The surface this antibody Fv covers is a patch of strands, loops and a bit of helix on its target, a DUF2693 domain-containing protein from Cytophagales. The structures and binding effects described here may be plausible, but all are computed rather than measured.

The target sequence is: MNKLTNQDRSQVFSTAWSVLPDCTNFAEALRKAWASYKLRKAMNEGIVAFVYRKKDGSFRPAAGTLQLDLLHTDYTPKSEREPQLSVLTYFDAQRMDWRSCKVANLLLAA

The starting binder is: VH: QVQLQESGPGLVKPSQTLSLTCTVSAYSSIRGYYWNWIRQHPGKGLEWIGYITYSGSTNYNPSLKSRVTISRDTSKNQFSLKLSSVTAADTAVYYCARNLIYLPFDSWGQGTTLTVSS VL: DIQMTQSPSSLSASVGDRVTITCRASQNILAFVAWYQQKPGKVPKPLIYSDGSLQSGVPSRFSGSGSGTDFTLTISSLQPEDVATYFCHQLLRLPYTFGAGTKLELK

Backbone model:
């Protein structure tokens, strides 16, 4: 389950192409794409802390998951997810609702 | 909106086990919240003791984990702290509090003072 | 464990003064910090959340800044009702840890 596949690599490259218009070059787009892949994979296993830049330029520290069982709830939130590679969609454990951010706006770990 | 209230003895002798209960008396979404015990030593800062989730999963401060048990009675909307082998160093105000993950404690009980004295 | 080193431990200032309180985390906590106010005889209350937003009812003279390891709480113009002890809190990793507190007093 945790081993990187050729399908995973293909999805990362597709994501990089999708976010390239929002990046300065393909290398940046690829770094953002890998960051989003790692976040999605971790979110299937837990609640993950990450940071992104909001439209107003400020930073939002977020707690996201794709596995709602971890919230110990029978809560059934309304979903507004769209299947876009350039957008990271996650369940926000801080707001108890679905949210998304642009992959290009992710802050990369040091 | 949500109300938390600590209850338990105010005085405990050294080597005994402290037992406190927090009653959650107002409706809140229990889902997604972590139910914490926090203490404040006289004239000092705050120390997180641990939490329990709705499903019963626990996490404890490593500095205390050998002596700490947190449990929950879902039928009574209560969660409890047991701290074994207390010493004078455990004298503090004990709070129960809740938070969503990566957010501050948004609701606190009023606190209950524990004194450990012979 | 992530240590939060808060300074100063106490501070005396006059009404109208700009007050700055700092916290340093022993590890990078990104922006996952919060600030609490505790008035004498009261429980701690959140002032500033990790996204920089203020708790409802907190005056705009309060602001938080910083990222990584260095964080600052600022009161732009001190008022008498701001006499309290202030704590920072890192939210990123367990165990949760707090600064030792800053007791703010009027001159």
């Amino acid at each position: 389950m945790n081993k990187l596949t050729n399908q995973d690599r293909s999805q990362v490259f597709s994501t990089a192409w999708s976010v390239l218009p929002d990046c300065t070059n393909f290398a940046e787009a690829l770094r953002k794409a890998w960051a989003s892949y790692k976040l999605r994979k971790a979110m299937n296993e837990g609640i993950v802390a990450f940071v992104y830049r909001k439209k107003d330029g400020s930073f939002r520290p977020a707690a996201g998951t794709l596995q709602l069982d971890l919230l110990h709830t029978d809560y059934t939130p309304k979903s507004e997810r769209e299947p876009q590679l350039s957008v990271l969609t996650y369940f926000d454990a801080q707001r108890m609702d679905w949210r998304s951010c642009k992959v290009a706006n992710l802050l990369l770990a040091a | 909106q949500v109300q938390l209230q600590e209850s338990g003895p105010g005085l405990v002798k050294p080597s005994q086990t402290l037992s406190l209960t927090c009653t959650v008396s107002a409706y809140s979404s229990i889902r997604g919240y972590y139910w914490n015990w926090i203490r404040q030593h006289p004239g000092k800062g705050l120390e997180w003791i641990g939490y329990i989730t709705y499903s019963g999963s626990t996490n404890y401060n490593p500095s205390l984990k050998s002596r700490v048990t947190i449990s929950r009675d879902t039928s009574k909307n209560q969660f409890s702290l047991k701290l074994s082998s207390v010493t004078a160093a455990d004298t503090a105000v004990y709070y129960c509090a809740r938070n969503l993950i990566y957010l501050p404690f948004d609701s606190w009980g009023q606190g209950t003072t524990l004194t450990v004295s012979s | 464990d992530i240590q939060m080193t808060q300074s100063p431990s106490s501070l005396s200032a006059s009404v109208g003064d700009r007050v700055t309180i700092t916290c340093r985390a022993s590890q990078n906590i990104l922006a996952f910090v919060a600030w609490y106010q505790q008035k004498p005889g009261k429980v701690p209350k959140p002032l500033i959340y990790s996204d920089g937003s203020l708790q409802s009812g907190v005056p705009s003279r309060f602001s938080g800044s910083g990222s990584g390891t260095d964080f600052t709480l600022t009161i732009s113009s001190l008022q008498p009702e701001d006499v309290a002890t202030y704590f920072c809190h890192q939210l990123l990793r367990l165990p949760y840890t707090f600064g030792a507190g800053t007791k703010l007093e009027l001159k």

Binder residues carry HC or LC, for heavy or light chain, and unprefixed residues are the target's. Numbering runs sequentially along each chain. Every step is compared with the parent sequence, the best design up to that point.

HC L103, in CDR-H3, rests against Q94. Does HC L103S make the association with the target less stable? No, predicted stability rises, and the variant becomes the parent sequence. Serine only grazes Q94, so a small polar group probably suits the space beside this glutamine better than a bulky hydrocarbon.

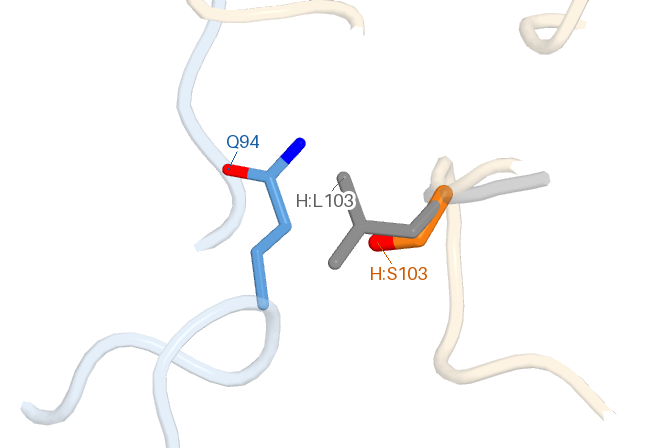
HC L103S beside Q94, with the old side chain gray, the new one orange and target residues blue. Throughout, dashed lines are the polar contacts of just the one model drawn; the description keeps to bonds found in a majority of the models.

HC T53 has no regular target contact, while HC L100 lies against Q94 and M96. Is the variant with HC T53S and HC L100R worth pursuing? Yes, it is predicted to bind better, and both swaps carry forward. Serine stays clear of the target. Arginine keeps leucine's contacts and adds a hydrogen bond to the Q94 backbone, while HC Y54 gains one to the L70 backbone and HC R31 one to T73. Arginine's long stem and polar tip plausibly help, though this step cannot separate the swaps.

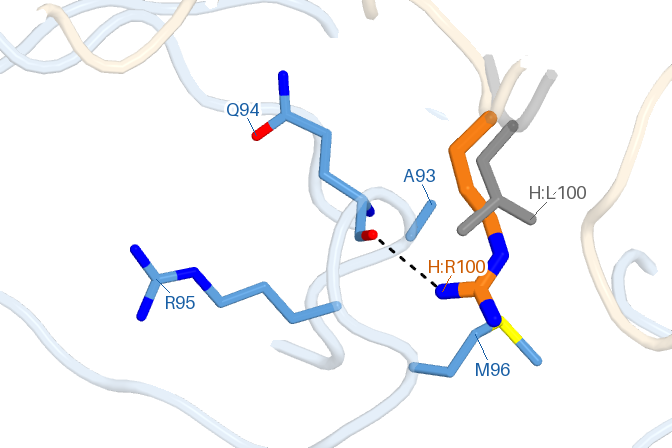
HC L100R with A93, Q94, R95 and M96.

LC L91, in CDR-L3, makes no lasting contact with the target. Would you keep LC L91S or drop it? Either way; predicted binding hardly shifts, and the parent sequence stands. Serine does not reach the target either. Hydrogen bonds to Q94 appear elsewhere as some packing is lost, perhaps cancelling out.

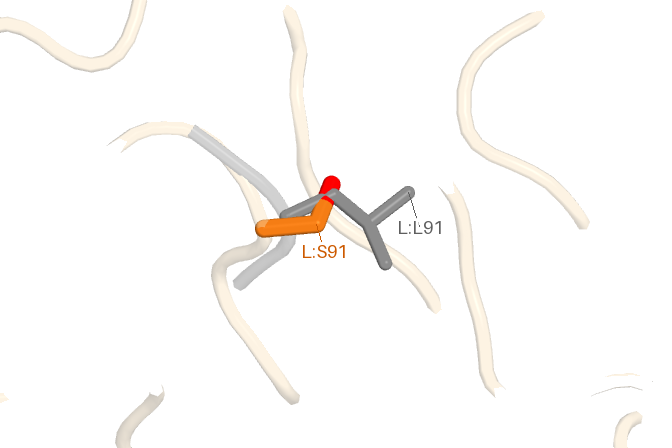
LC L91S, with no target residue close enough to draw.

LC I29, in CDR-L1, also sits away from the target. Is the binder worse than the parent sequence after LC I29V? No, it is expected to bind about the same, and the swap is left behind. Valine makes no contact either, so trimming a carbon here probably goes unnoticed at the interface.

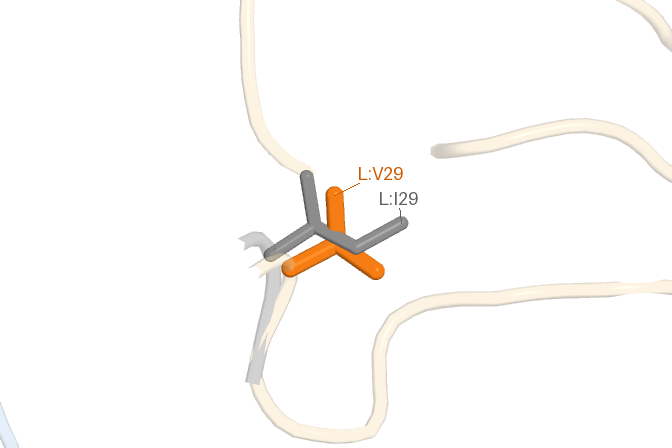
LC I29V, with no target residue nearby to show.

HC S103 just brushes Q94. Would HC S103G help or hurt the interaction? Hurt, by prediction. Glycine is still only marginally in contact, and LC D51 loses its salt bridge with R95. Serine beats both leucine and glycine here, suggesting that a small side chain is useful and that having none may loosen the loop.

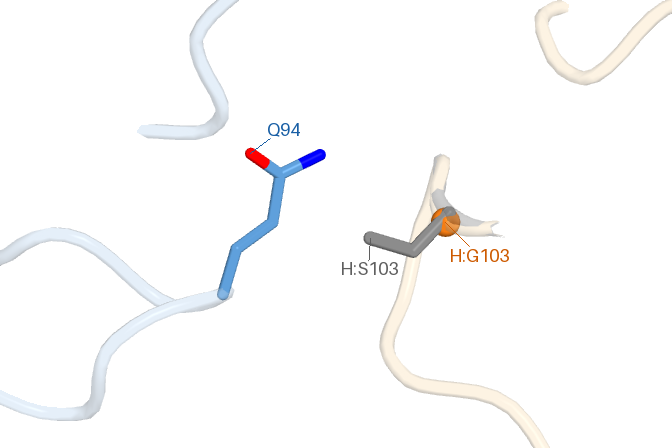
HC S103G next to Q94.

HC Y54 lies along L70, L71 and H72 and hydrogen-bonds to the L70 backbone. HC R100 bonds to the Q94 backbone and touches Q94 and M96. Do HC Y54T and HC R100I together destabilize the association? Yes, the computed association is less stable. Threonine falls out of contact, and isoleucine only skims A93 and Q94. Both shorter side chains give up a backbone hydrogen bond, so either could be responsible.

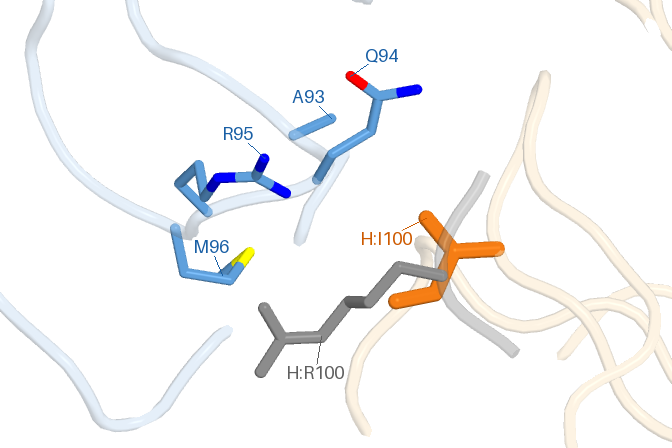
HC R100I with A93, Q94, R95 and M96.

LC F32 sits against A49, F50, P61 and A62 on the target's strands. Is LC F32G worth pursuing? No, predicted binding is far worse. The variant cannot be placed reliably on the target, so its contacts are unknown. The ring probably anchors the binder by covering a nonpolar patch that glycine would leave bare.

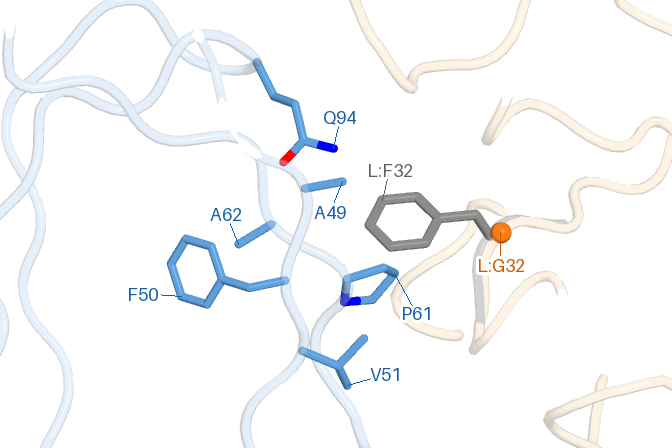
LC F32G laid onto the earlier pose, with A49, F50, V51, P61, A62 and Q94.

HC R100 holds the Q94 backbone and lies against M96, while HC S103 lightly touches Q94. Would you keep or drop the variant with HC R100L and HC S103L? Drop it; modelled binding suffers. The binder shifts, with HC L100 now against L71 and HC L103 against A93 and Q94, and HC Y54 loses its bond to L70. Restoring both original leucines seems to undo a polar fit around Q94.

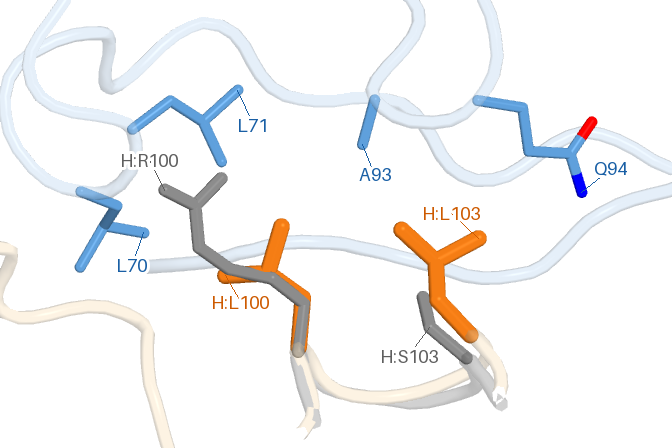
HC R100L and HC S103L with L70, L71, A93 and Q94, the old binder laid onto the new pose.

HC Y102 covers A49 and A63, and its backbone hydrogen-bonds to Q94, whose own backbone is held by HC R100. Is the binder worse after HC R100L and HC Y102L? Yes, it is predicted to bind far worse. HC L102 keeps tyrosine's contacts, and HC L100 still meets Q94 and M96, but arginine's hydrogen bond is gone, as is that from HC R31 to T73. Lost bonds and a smaller side chain over the alanines may both contribute.

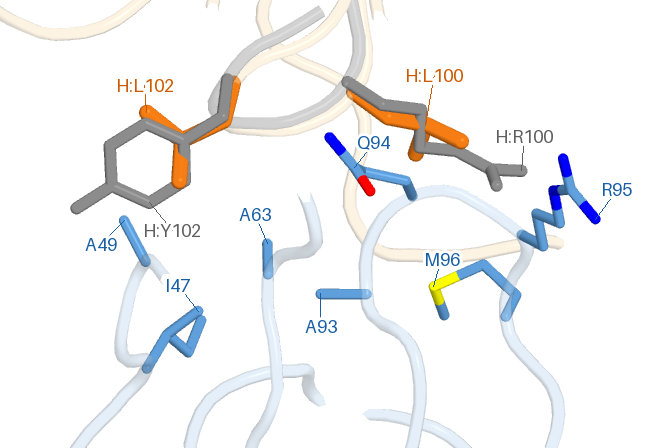
HC Y102L and HC R100L with I47, A49, A63, A93, Q94, R95 and M96.

The ring of HC Y102 lies over A49 and A63. Would HC Y102W help or hurt? Neither, really, in the prediction, so tyrosine stays. Tryptophan keeps these contacts and the backbone bond to Q94, and also reaches I47 and V48, while HC R31 loses its bond to T73. There appears to be room for a larger ring but no reward for it.

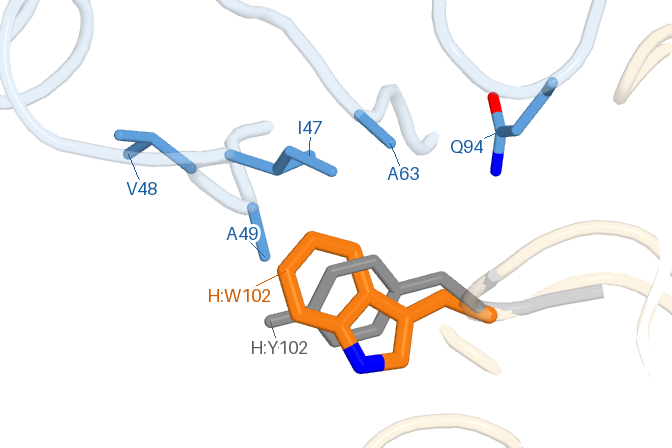
HC Y102W with I47, V48, A49, A63 and Q94.

HC R31 hydrogen-bonds to T73 and the H72 backbone, and HC Y102 spans A49 and A63. Do HC R31H and HC Y102V make the association less stable? Yes, predicted stability falls. Histidine holds H72 but loses T73, and valine keeps A63 and the Q94 bond but misses A49. Poorer coverage of the strands is a plausible cause, though neither swap is isolated.

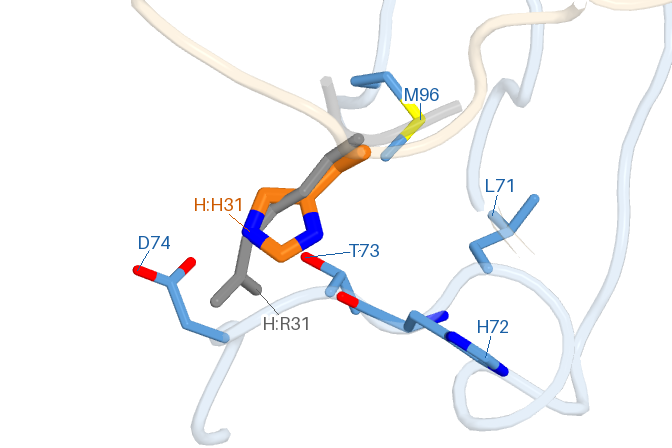
HC R31H with L71, H72, T73, D74 and M96.

HC R31 reaches into the loop holding H72 and T73. Is HC R31I worth pursuing? Not for binding, which is computed to be about unchanged, so arginine remains. Isoleucine simply leans on H72. Arginine's hydrogen bonds here seem dispensable, perhaps because water competes for them, which casts more suspicion on the valine in the previous step.

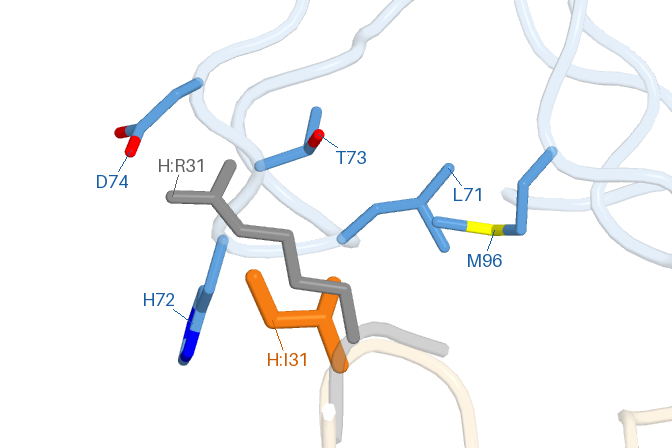
HC R31I with L71, H72, T73, D74 and M96.

HC N99 and HC P104, both in CDR-H3, have no consistent target contact. Would you keep or drop the variant with HC N99S and HC P104Y? Keep it; predicted binding improves, and this becomes the parent sequence. Neither new residue engages the target. However, the HC I101 backbone gains a hydrogen bond to Q94, LC L30 meets A109 and LC A31 meets F59, while some other packing is lost. The pair may reshape the loop or adjust how the chains sit together, and neither swap can take the credit alone.

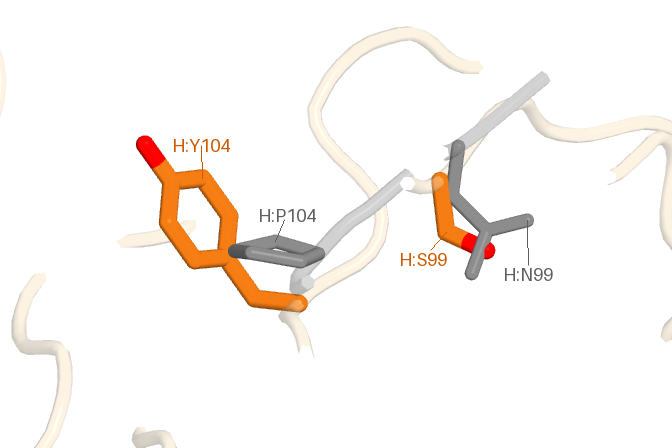
HC N99S and HC P104Y, with no target residue within drawing range.

HC Y54 rests on L70, L71 and H72 and bonds to the L70 backbone. Is the binder worse than the parent sequence after HC Y54I? Yes, it is expected to bind worse. Isoleucine merely grazes H72, and HC Y102 loses touch with A63. Like threonine earlier, it lacks tyrosine's reach, which probably lets the ring cover the leucines while the hydroxyl finds the backbone.

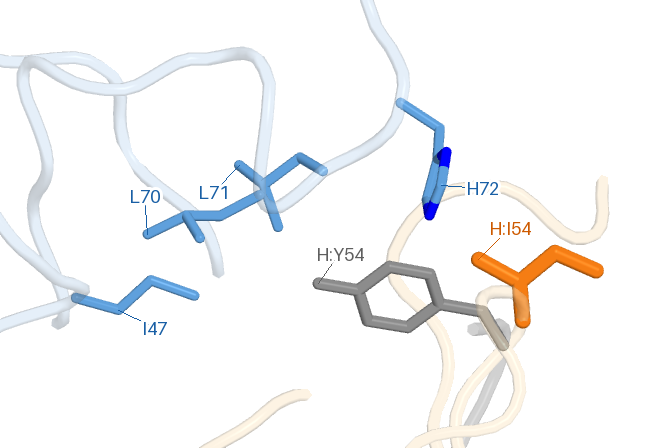
HC Y54I with I47, L70, L71 and H72.

HC G32 faintly contacts A93 and M96, while HC Y102 covers A49 and A63 and bonds to Q94. Would HC G32R with HC Y102I help or hurt? Hurt, and badly, by prediction. No trustworthy binding arrangement emerges. Arginine may crowd a space that fits glycine, isoleucine may cover the alanines poorly, or both.

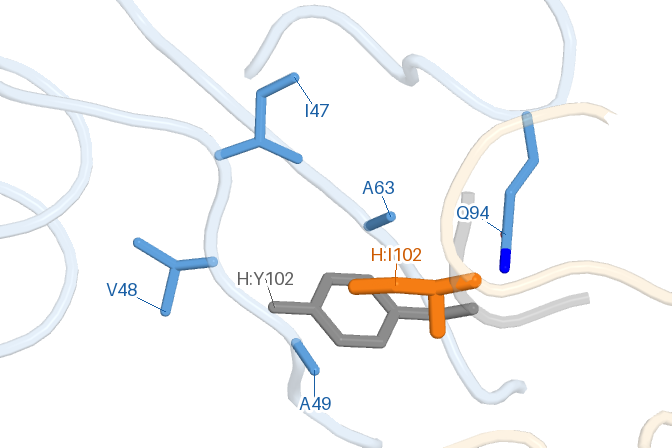
HC Y102I with I47, V48, A49, A63 and Q94.

HC R100 lies against Q94 and hydrogen-bonds to its backbone. Does HC R100L alone make the association less stable? Yes, it is predicted to be far less stable. Leucine still touches Q94 but cannot supply the hydrogen bond. HC I101 also loses its bond to Q94, and the LC contacts with A109 and F59 gained earlier vanish, although LC D51 forms a salt bridge with R95. This isolates the arginine's value and suggests that it helps seat the wider interface.

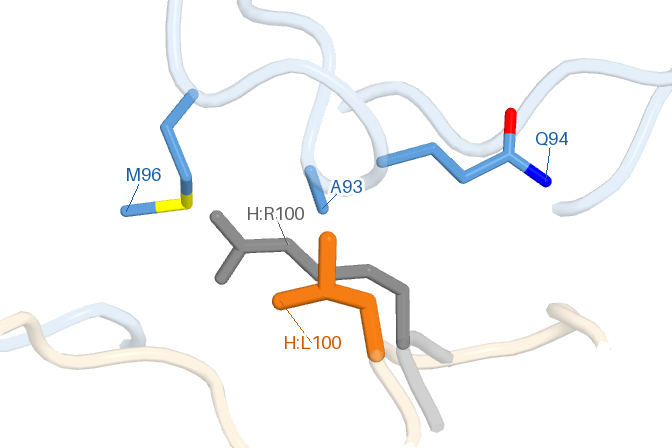
HC R100L with A93, Q94 and M96.

The best design overall carries HC T53S, HC N99S, HC L100R, HC L103S and HC P104Y. It is predicted to bind far better than the starting binder, with a confidently modelled interface.

Its sequence is: VH: QVQLQESGPGLVKPSQTLSLTCTVSAYSSIRGYYWNWIRQHPGKGLEWIGYISYSGSTNYNPSLKSRVTISRDTSKNQFSLKLSSVTAADTAVYYCARSRIYSYFDSWGQGTTLTVSS VL: DIQMTQSPSSLSASVGDRVTITCRASQNILAFVAWYQQKPGKVPKPLIYSDGSLQSGVPSRFSGSGSGTDFTLTISSLQPEDVATYFCHQLLRLPYTFGAGTKLELK

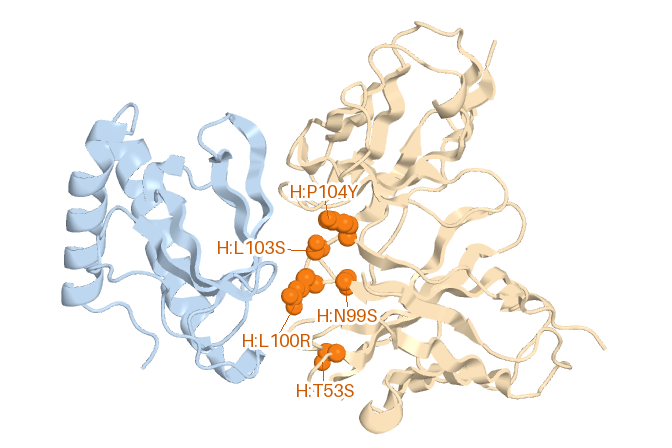
The whole final complex, target pale blue and binder pale orange, with side chains that differ from the start as orange spheres.

The predictions favor a binder that surrounds Q94 with hydrogen bonds and lays aromatic rings on the nonpolar patches nearby. Q94 is best served by arginine at HC 100, alongside the backbones of HC I101 and HC Y102 and the side chain of LC Y49. HC 103 does best small and polar, and HC S99 and HC Y104 are favored as a pair, apparently acting indirectly.

The favored rings are phenylalanine at LC 32 over A49, F50, V51 and P61, tyrosine at HC 54 along L70 to H72, and tyrosine or tryptophan at HC 102 over A49 and A63. Avoid leucine at HC 100, glycine at LC 32 or HC 103, and short branched side chains at HC 54. Aliphatic residues at HC 102 and bulk at HC 32 also look unfavorable, though each appears only alongside another swap. HC 31, LC 29 and LC 91 tolerate their single swaps with no predicted gain.